The target was the flagellar protein FlgN from Ruthenibacterium: MSVMQDYLQAVDDCAQQCVKMLEVESEKRRALMNNEGKNIEAAVKTQQAALMKLETLETRRMQLQEELGFDRSMTVSEILDRLPEGPERERLRELAQSLKDAAAELREQNRQSLELAKLDMRLIESLRGKAGLPETGAGLYAPRKMQDRPMGSGKFNSSF

The starting design was a 64-residue minibinder: MSKKEKKRELRLLALLIRSVAFEIKIFKLAKSWFGDEDDEKQIEEREEVLPPLSSAYDELKSSS

This is the structural model for those sequences.
């Protein structure tokens, strides 16, 4: 159809892809809470594939933006301000809001997943310290740097 | 460390690296769409974290 209708579809495609990525993030978060390492890895791989698709959709959106006569660096909000009043402007406003909301939620959910991963790392480090066992088998490599390494602050020599 | 413990820690480090890299790309897209200056700061903070995480991963992977 028109370049403008294609552009509206491209913005919608980006928003819909962000919404789909929320489901992947939700599965990643579930796997993290249940310590399902294999499922965490699978979700991260799915997330990367979904991101590649989003980047492809964004490339098309930017190409259509140029075809409309707008600079590639122009934000969606700036384009909205330059469109004449009418149904296309109102449609773009709706799609831009959906995109903004989905992107914000995706950023927040990813941040929450990162915090869960950080907590898991701290718990593992704490359990290792509480065991107090020397790493005799795992110490196939025990350089002097390892003796200077803070294992949560000087535990290398006192982790008995 | 045990072979199982090393594998688990490598997996978590890889997850952290990929999650930070993912956030950078999402913030770059959001900045492109809406121009929020806070997104640039978030990008910079995360870009500073990636090299140390990658070094930690490589060091652990090469350890016996």
């Amino acid at each position: 159809m028109s370049v403008m209708q294609d552009y509206l579809q491209a913005v919608d495609d980006c928003a819909q892809q962000c919404v789909k990525m929320l489901e992947v993030e939700s599965e990643k978060r579930r796997a993290l809470m249940n310590n399902e390492g294999k499922n965490i890895e699978a979700a991260v791989k799915t997330q990367q594939a979904a991101l590649m698709k989003l980047e492809t959709l964004e490339t098309r959106r930017m190409q259509l933006q140029e075809e409309l006569g707008f600079d590639r660096s122009m934000t969606v909000s700036e384009i909205l301000d330059r469109l004449p009043e009418g149904p296309e402007r109102e449609r773009l406003r709706e799609l831009a809001q959906s995109l903004k909301d989905a992107a914000a939620e995706l950023r927040e959910q990813n941040r929450q997943s990162l915090e869960l991963a950080k907590l898991d790392m701290r718990l593992i480090e704490s359990l290792r310290g509480k065991a107090g066992l020397p790493e005799t088998g795992a110490g196939l490599y025990a350089p002097r740097k390892m003796q200077d390494r803070p294992m949560g602050s000087g535990k290398f020599n006192s982790s008995f | 460390m045990s072979k199982k413990e090393k594998k688990r820690e490598l997996r978590l480090l890889a997850l952290l690296i990929r999650s930070v890299a993912f956030e950078i790309k999402i913030f770059k897209l959001a900045k492109s769409w809406f121009g929020d200056e806070d997104d640039e700061k978030q990008i910079e903070e995360r870009e500073e974290v990636l090299p140390p995480l990658s070094s930690a991963y490589d060091e652990l992977k090469s350890s016996s």

The site ran along the target's helices, where hydrophobic residues such as V44, L51, L99, L114 and M121 lay among charged ones, including E58, R107 and D120. The binder's first helix covered it, from R8 to F34. All structures and binding outcomes described here were computed, not measured. Each variant was made from, and compared with, the best design so far, called the template.

## Variant 1

Under E23->Q, predicted binding was roughly preserved, and the template stayed. Glutamate had hydrogen-bonded to the backbone of target R111. In a shifted pose, glutamine bonded to target N110 instead, plausibly an even trade.

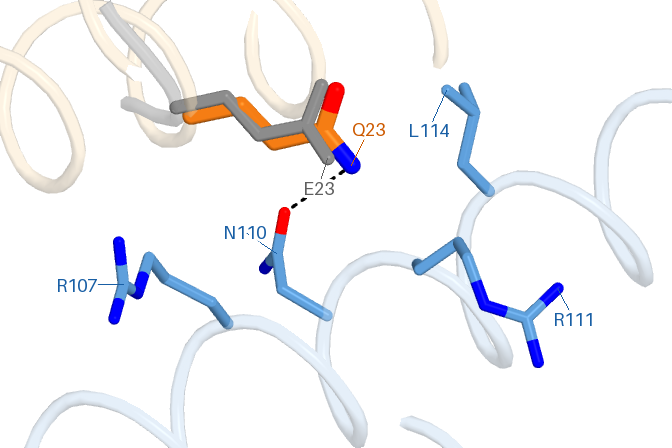
E23->Q near target N110 and R111, with the old side chain gray, the new one orange and target residues blue. These views use one predicted model apiece and draw its polar contacts as dashes; the text goes by what most predictions agree on, which may be fewer bonds.

## Variant 2

The variant with E9->R, E23->Q, I26->V and F34->G lost predicted strength against the template. Charge reversal at position 9 removed a salt bridge to target R128, and glycine gave up the phenyl ring's contacts with target L99 and K100. Either loss could have contributed, as could the accompanying shift in pose.

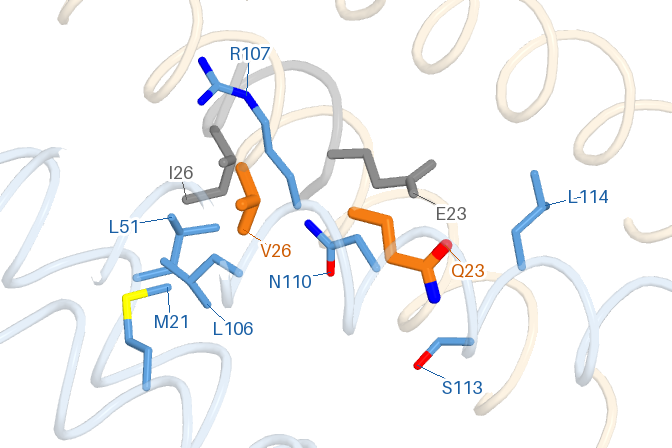
E23->Q and I26->V near target L106, R107 and N110.

## Variant 3

Together, E9->S, L16->F, E23->K and F34->D were a predicted setback. The binder shifted, and K23 and D34 formed salt bridges with target E25 and R107, respectively. These apparently did not compensate for losing the bridge to target R128 and the aromatic contact with target L99 and K100.

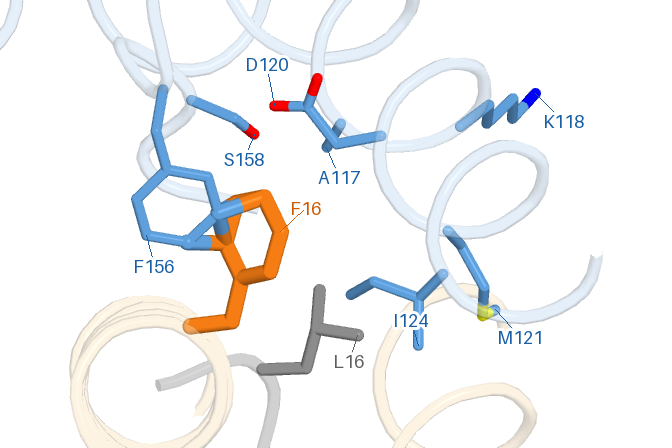
L16->F near target A117, D120 and I124.

## Variant 4

L15->F was evaluated next, and the prediction was favorable. Leucine had touched target I40 and V44. Phenylalanine kept both and also reached target K28, L32, S113 and A117, suggesting that the larger ring filled space left open between the target's helices. This variant became the template.

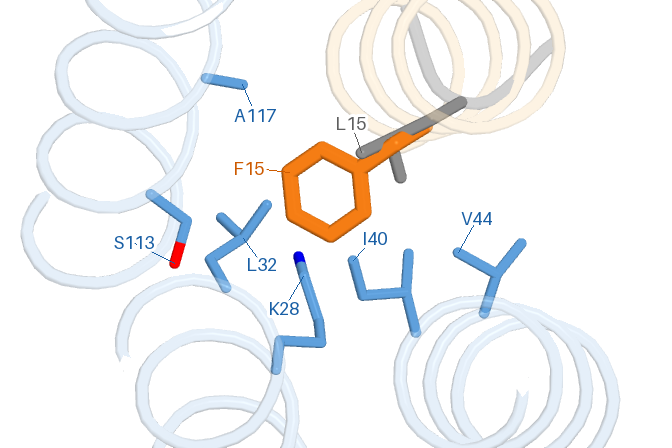
L15->F among target K28, L32, I40, V44, S113 and A117.

## Variant 5

With E23->K, the modelled association seemed to deteriorate sharply. Glutamate had only grazed target R107, N110 and L114. Lysine settled against N110, the pose shifted, and binder F15 lost target S113. A positive charge near target R107 may have been the problem, since neutral glutamine had been tolerated.

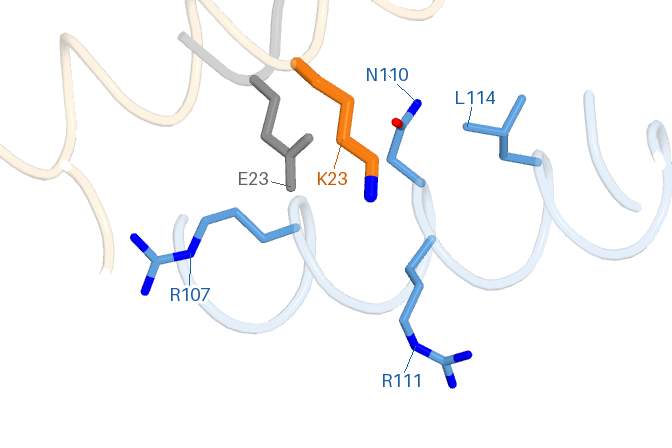
E23->K near target R107, N110 and R111.

## Variant 6

The variant with S19->Q, E23->K, S32->P and A56->P showed far poorer predicted binding. Glutamine 19 traded a backbone hydrogen bond with target N110 for bonds to target K28 and Q47. However, K23 had already been harmful alone, and both prolines fell within helices, which proline tends to destabilize.

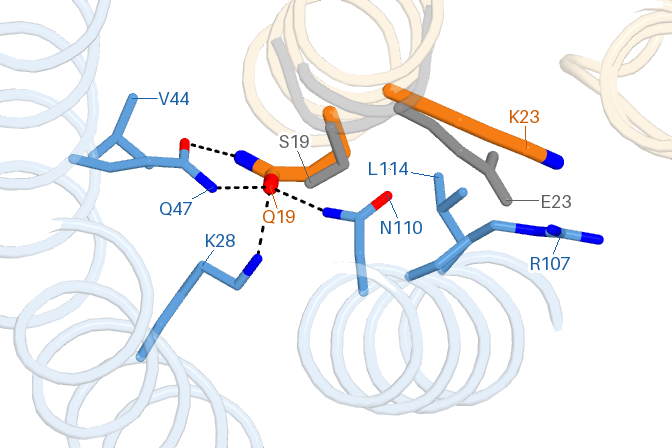
S19->Q and E23->K near target K28, Q47, N110 and L114.

## Variant 7

Under R8->E, L12->R, I26->V and K31->E, predicted binding was greatly impaired. Position 8 lost its hydrogen bond to target N35 and its salt bridge to target D120. In a shifted pose, the new R12 paired with D120 but lacked leucine's hydrophobic contact with target M121.

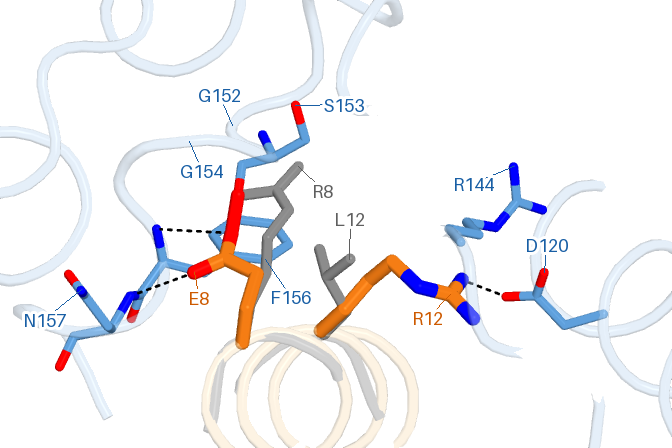
L12->R and R8->E near target D120, with the old binder laid onto the new pose.

## Variant 8

The variant with R8->K, E9->D, E23->K and A30->L lost much of the template's predicted strength. Although positions 8 and 9 kept their charges, their salt bridges to target D120 and R128 disappeared as the binder moved. Lysine 23 paired with target E25 but, given its effect alone, was a likely contributor to the loss.

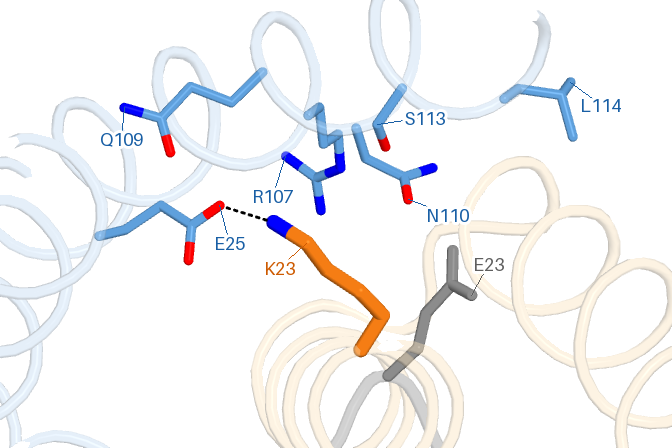
E23->K near target E25, R107 and N110.

## Variant 9

Together, L13->Q, E23->N, I26->T and F34->R were a large predicted setback. Three hydrophobic side chains became polar or charged. Position 13 lost target M121, while position 34 left target L99 and K100 and brought a positive charge close to target R107, probably a repulsive arrangement.

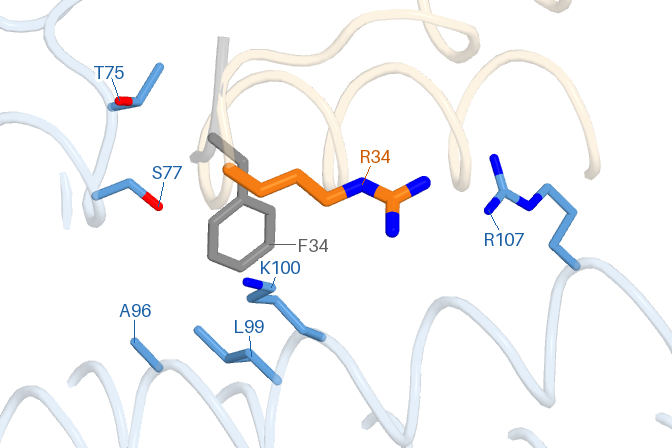
F34->R near target L99, K100 and R107.

## Variant 10

For E5->T, L16->M, I26->L and S32->A, the computed verdict was favorable. Leucine 16 had contacted only target A117, whereas the longer, flexible methionine added target L114, L140 and F156. Leucine 26 kept target R107 and added L106. The other two positions hardly met the target, so better packing at 16 and 26 was the likeliest explanation, though neither was tested alone. All four mutations entered the template.

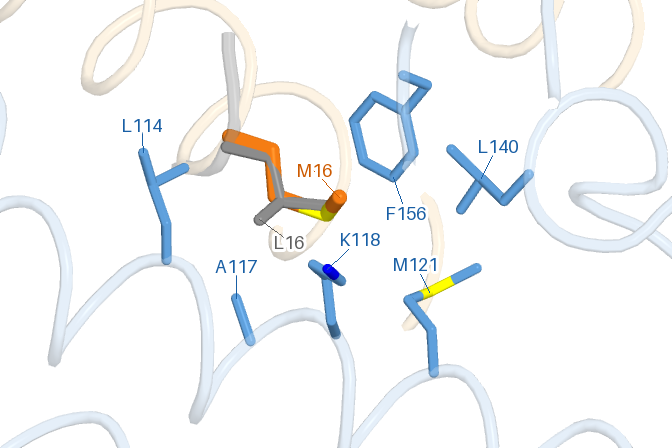
L16->M among target L114, A117, L140 and F156.

## Variant 11

With R11->N, S19->W, W33->L and L60->Y, the modelled association seemed to deteriorate. Tryptophan 19 reached target K28, L32 and S113, but binder F15 lost those same residues, suggesting that the rings competed for one space. Position 11 also lost its salt bridge to target E41, and position 33 its hydrogen bond to target E58.

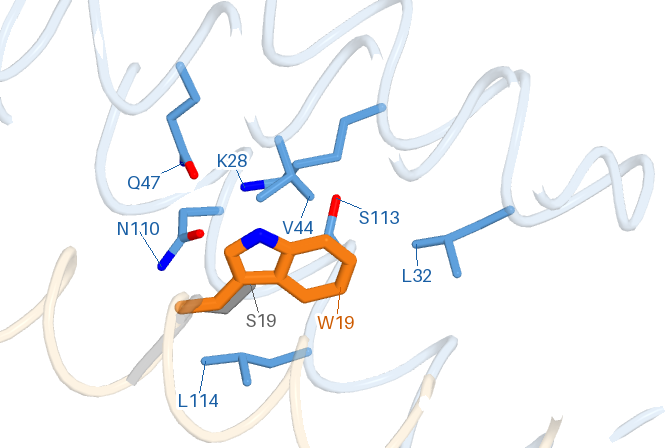
S19->W among target K28, L32, Q47 and S113.

## Variant 12

The variant with R18->N, S19->Y, F22->L and E45->N showed poorer predicted binding. Tyrosine 19 extended to target K28 and L32, perhaps crowding the region that binder F15 already served. Meanwhile, the shorter side chains at 18 and 22 gave up target Q48 and M21, respectively.

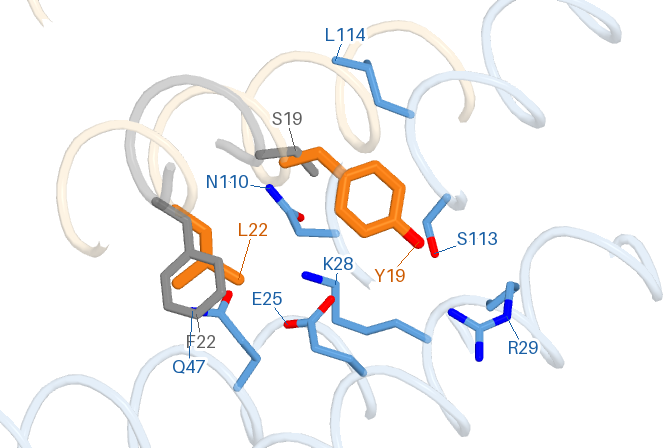
F22->L and S19->Y near target E25, K28, Q47 and N110.

## Variant 13

Under L12->K, F15->M, L29->I and E45->R, predicted binding was about preserved, and the template stayed. Methionine 15 lacked the ring's reach to target K28, L32, S113 and A117, while lysine 12 gained a salt bridge to target D120 and contact with L32. These effects may have offset each other, but the binder adopted a different pose, complicating the comparison.

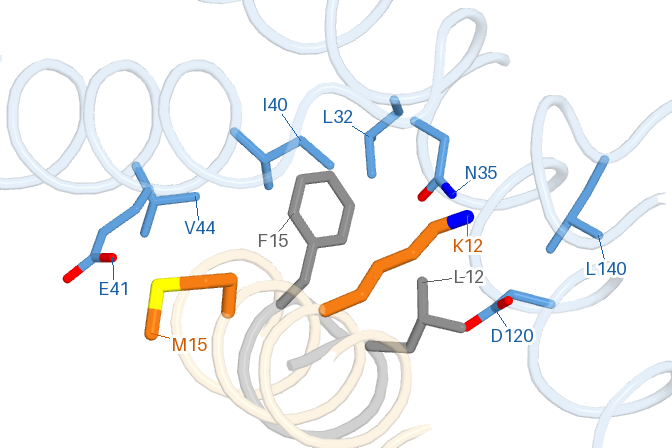
F15->M and L12->K near target L32, I40, V44 and D120.

## Variant 14

The L12->P variant lost predicted strength against the template. Leucine had rested against target A117, D120 and M121, which proline only brushed. Proline also lacks the amide hydrogen needed for helical hydrogen bonding, so local distortion may have compounded the loss.

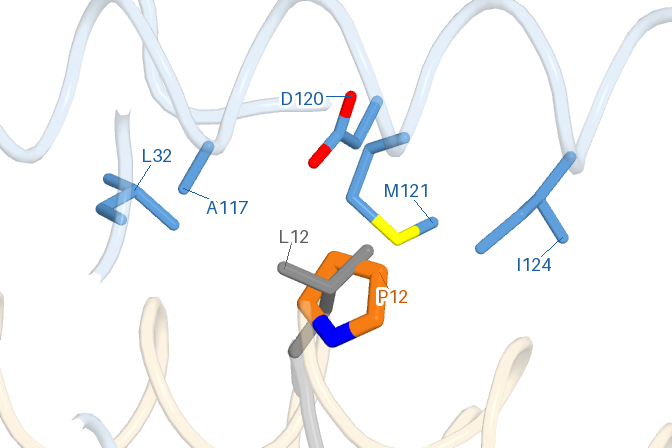
L12->P near target A117, D120 and M121.

## Variant 15

Together, R8->I, M16->W, W33->M and R46->S were a large predicted setback. Methionine 33 kept the backbone bond to target V76 but could not replace the indole's hydrogen bond to target E58. Tryptophan 16 lost target A117 and met K118 and Y141, and its bulk may have caused the shift in pose.

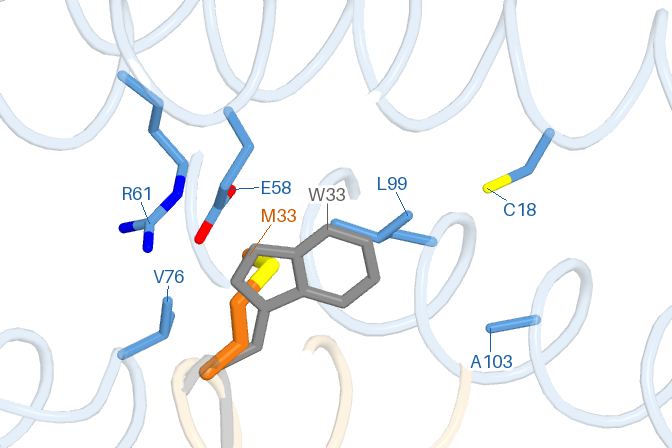
W33->M near target E58, R61, V76 and L99.

## Variant 16

For K25->M, F27->L, A30->S and E59->Q, the prediction was essentially neutral, and none was kept. Methionine 25 still lay against target L51 and E55, although the salt bridge was gone, and leucine 27 maintained contact with target R107. Neither that bridge nor the ring at 27 appeared essential.

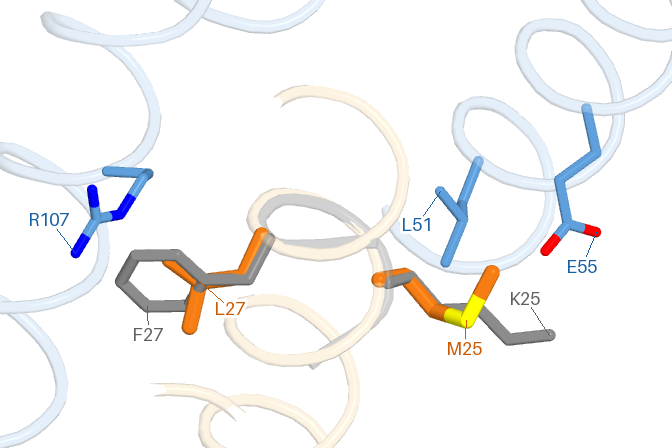
K25->M and F27->L near target L51, E55 and R107.

## Variant 17

With F22->L, the modelled association seemed to hold. Leucine lost target M21 but retained Q47, L51 and N110, and binder S19 gained a hydrogen bond to target K28. A smaller hydrophobic residue apparently sufficed, though the template kept F22.

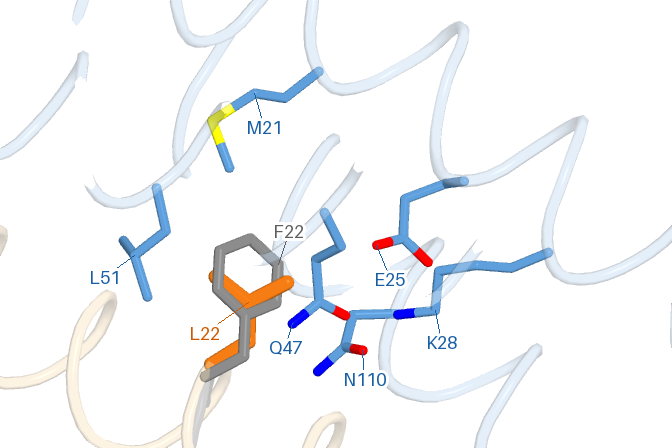
F22->L among target M21, Q47, L51 and N110.

## Variant 18

The variant with R11->Y, M16->W, R18->Y and L26->Y showed far poorer predicted binding. Position 11 lost its salt bridge to target E41, position 16 again lost target A117, and position 26 left target L106. The pose shifted, perhaps because four new aromatic side chains could not all fit.

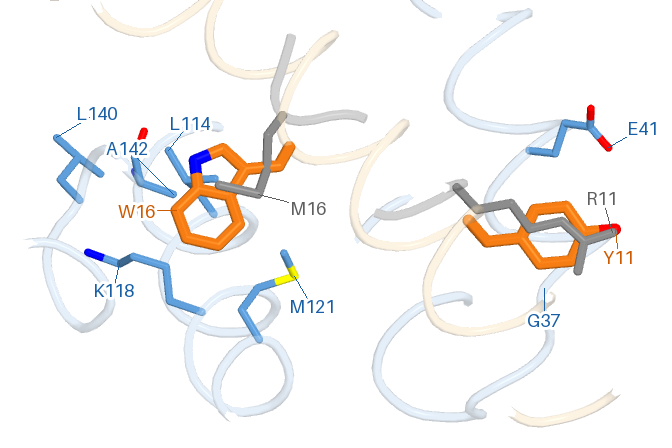
M16->W and R11->Y near target G37, E41, L114 and K118.

## Variant 19

Under E9->M, A30->D, K31->Y and A56->K, predicted binding was improved. Two alanines with little or no target contact gave way to salt bridges, binder D30 pairing with target R107 and binder K56 with target E125. Methionine 9 lost the bridge to target R128 but stayed against M121 and I124 as the pose shifted. The new charge pairs plausibly helped, although no mutation was isolated. All four were kept.

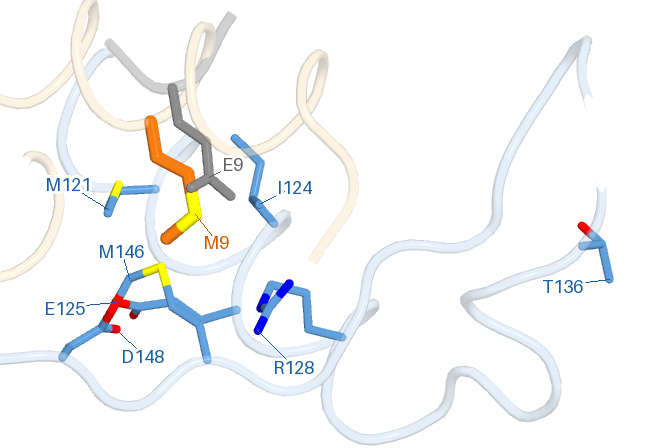
E9->M near target M121, I124 and R128.

## The final design and the target's preferences

Variant 19, which also carried the mutations of variants 4 and 10, was the best overall and was predicted to bind far better than the starting design: MSKKTKKRMLRLLAFMIRSVAFEIKLFKLDYAWFGDEDDEKQIEEREEVLPPLSSKYDELKSSS

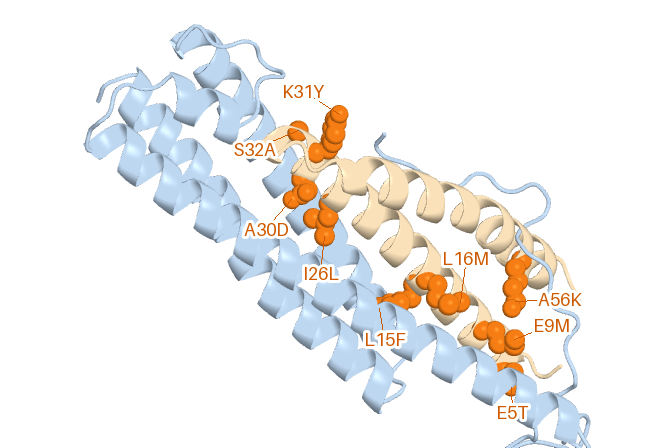
The final complex, with the target pale blue, the binder pale orange and side chains that differ from the start as orange spheres.

The predictions favored a largely hydrophobic face on the binder's first helix. The clearest gain came from phenylalanine at 15, spanning target L32, V44 and A117. Binder L12, M16 and L26 extended this face, while W33 and F34 covered target L99, with W33 also hydrogen-bonding to target E58. Every variant replacing W33 or F34 fared worse, though always with other mutations present. Binder positions 22 and 27 accepted either phenylalanine or leucine.

Around this face, the favored design matched charges, pairing binder R11, D30 and K56 with target E41, R107 and E125, respectively. The predictions argued most directly against lysine at binder position 23 and proline at 12. Evidence from combined mutations also favored keeping a small serine at 19 and avoiding large aromatic side chains at 16.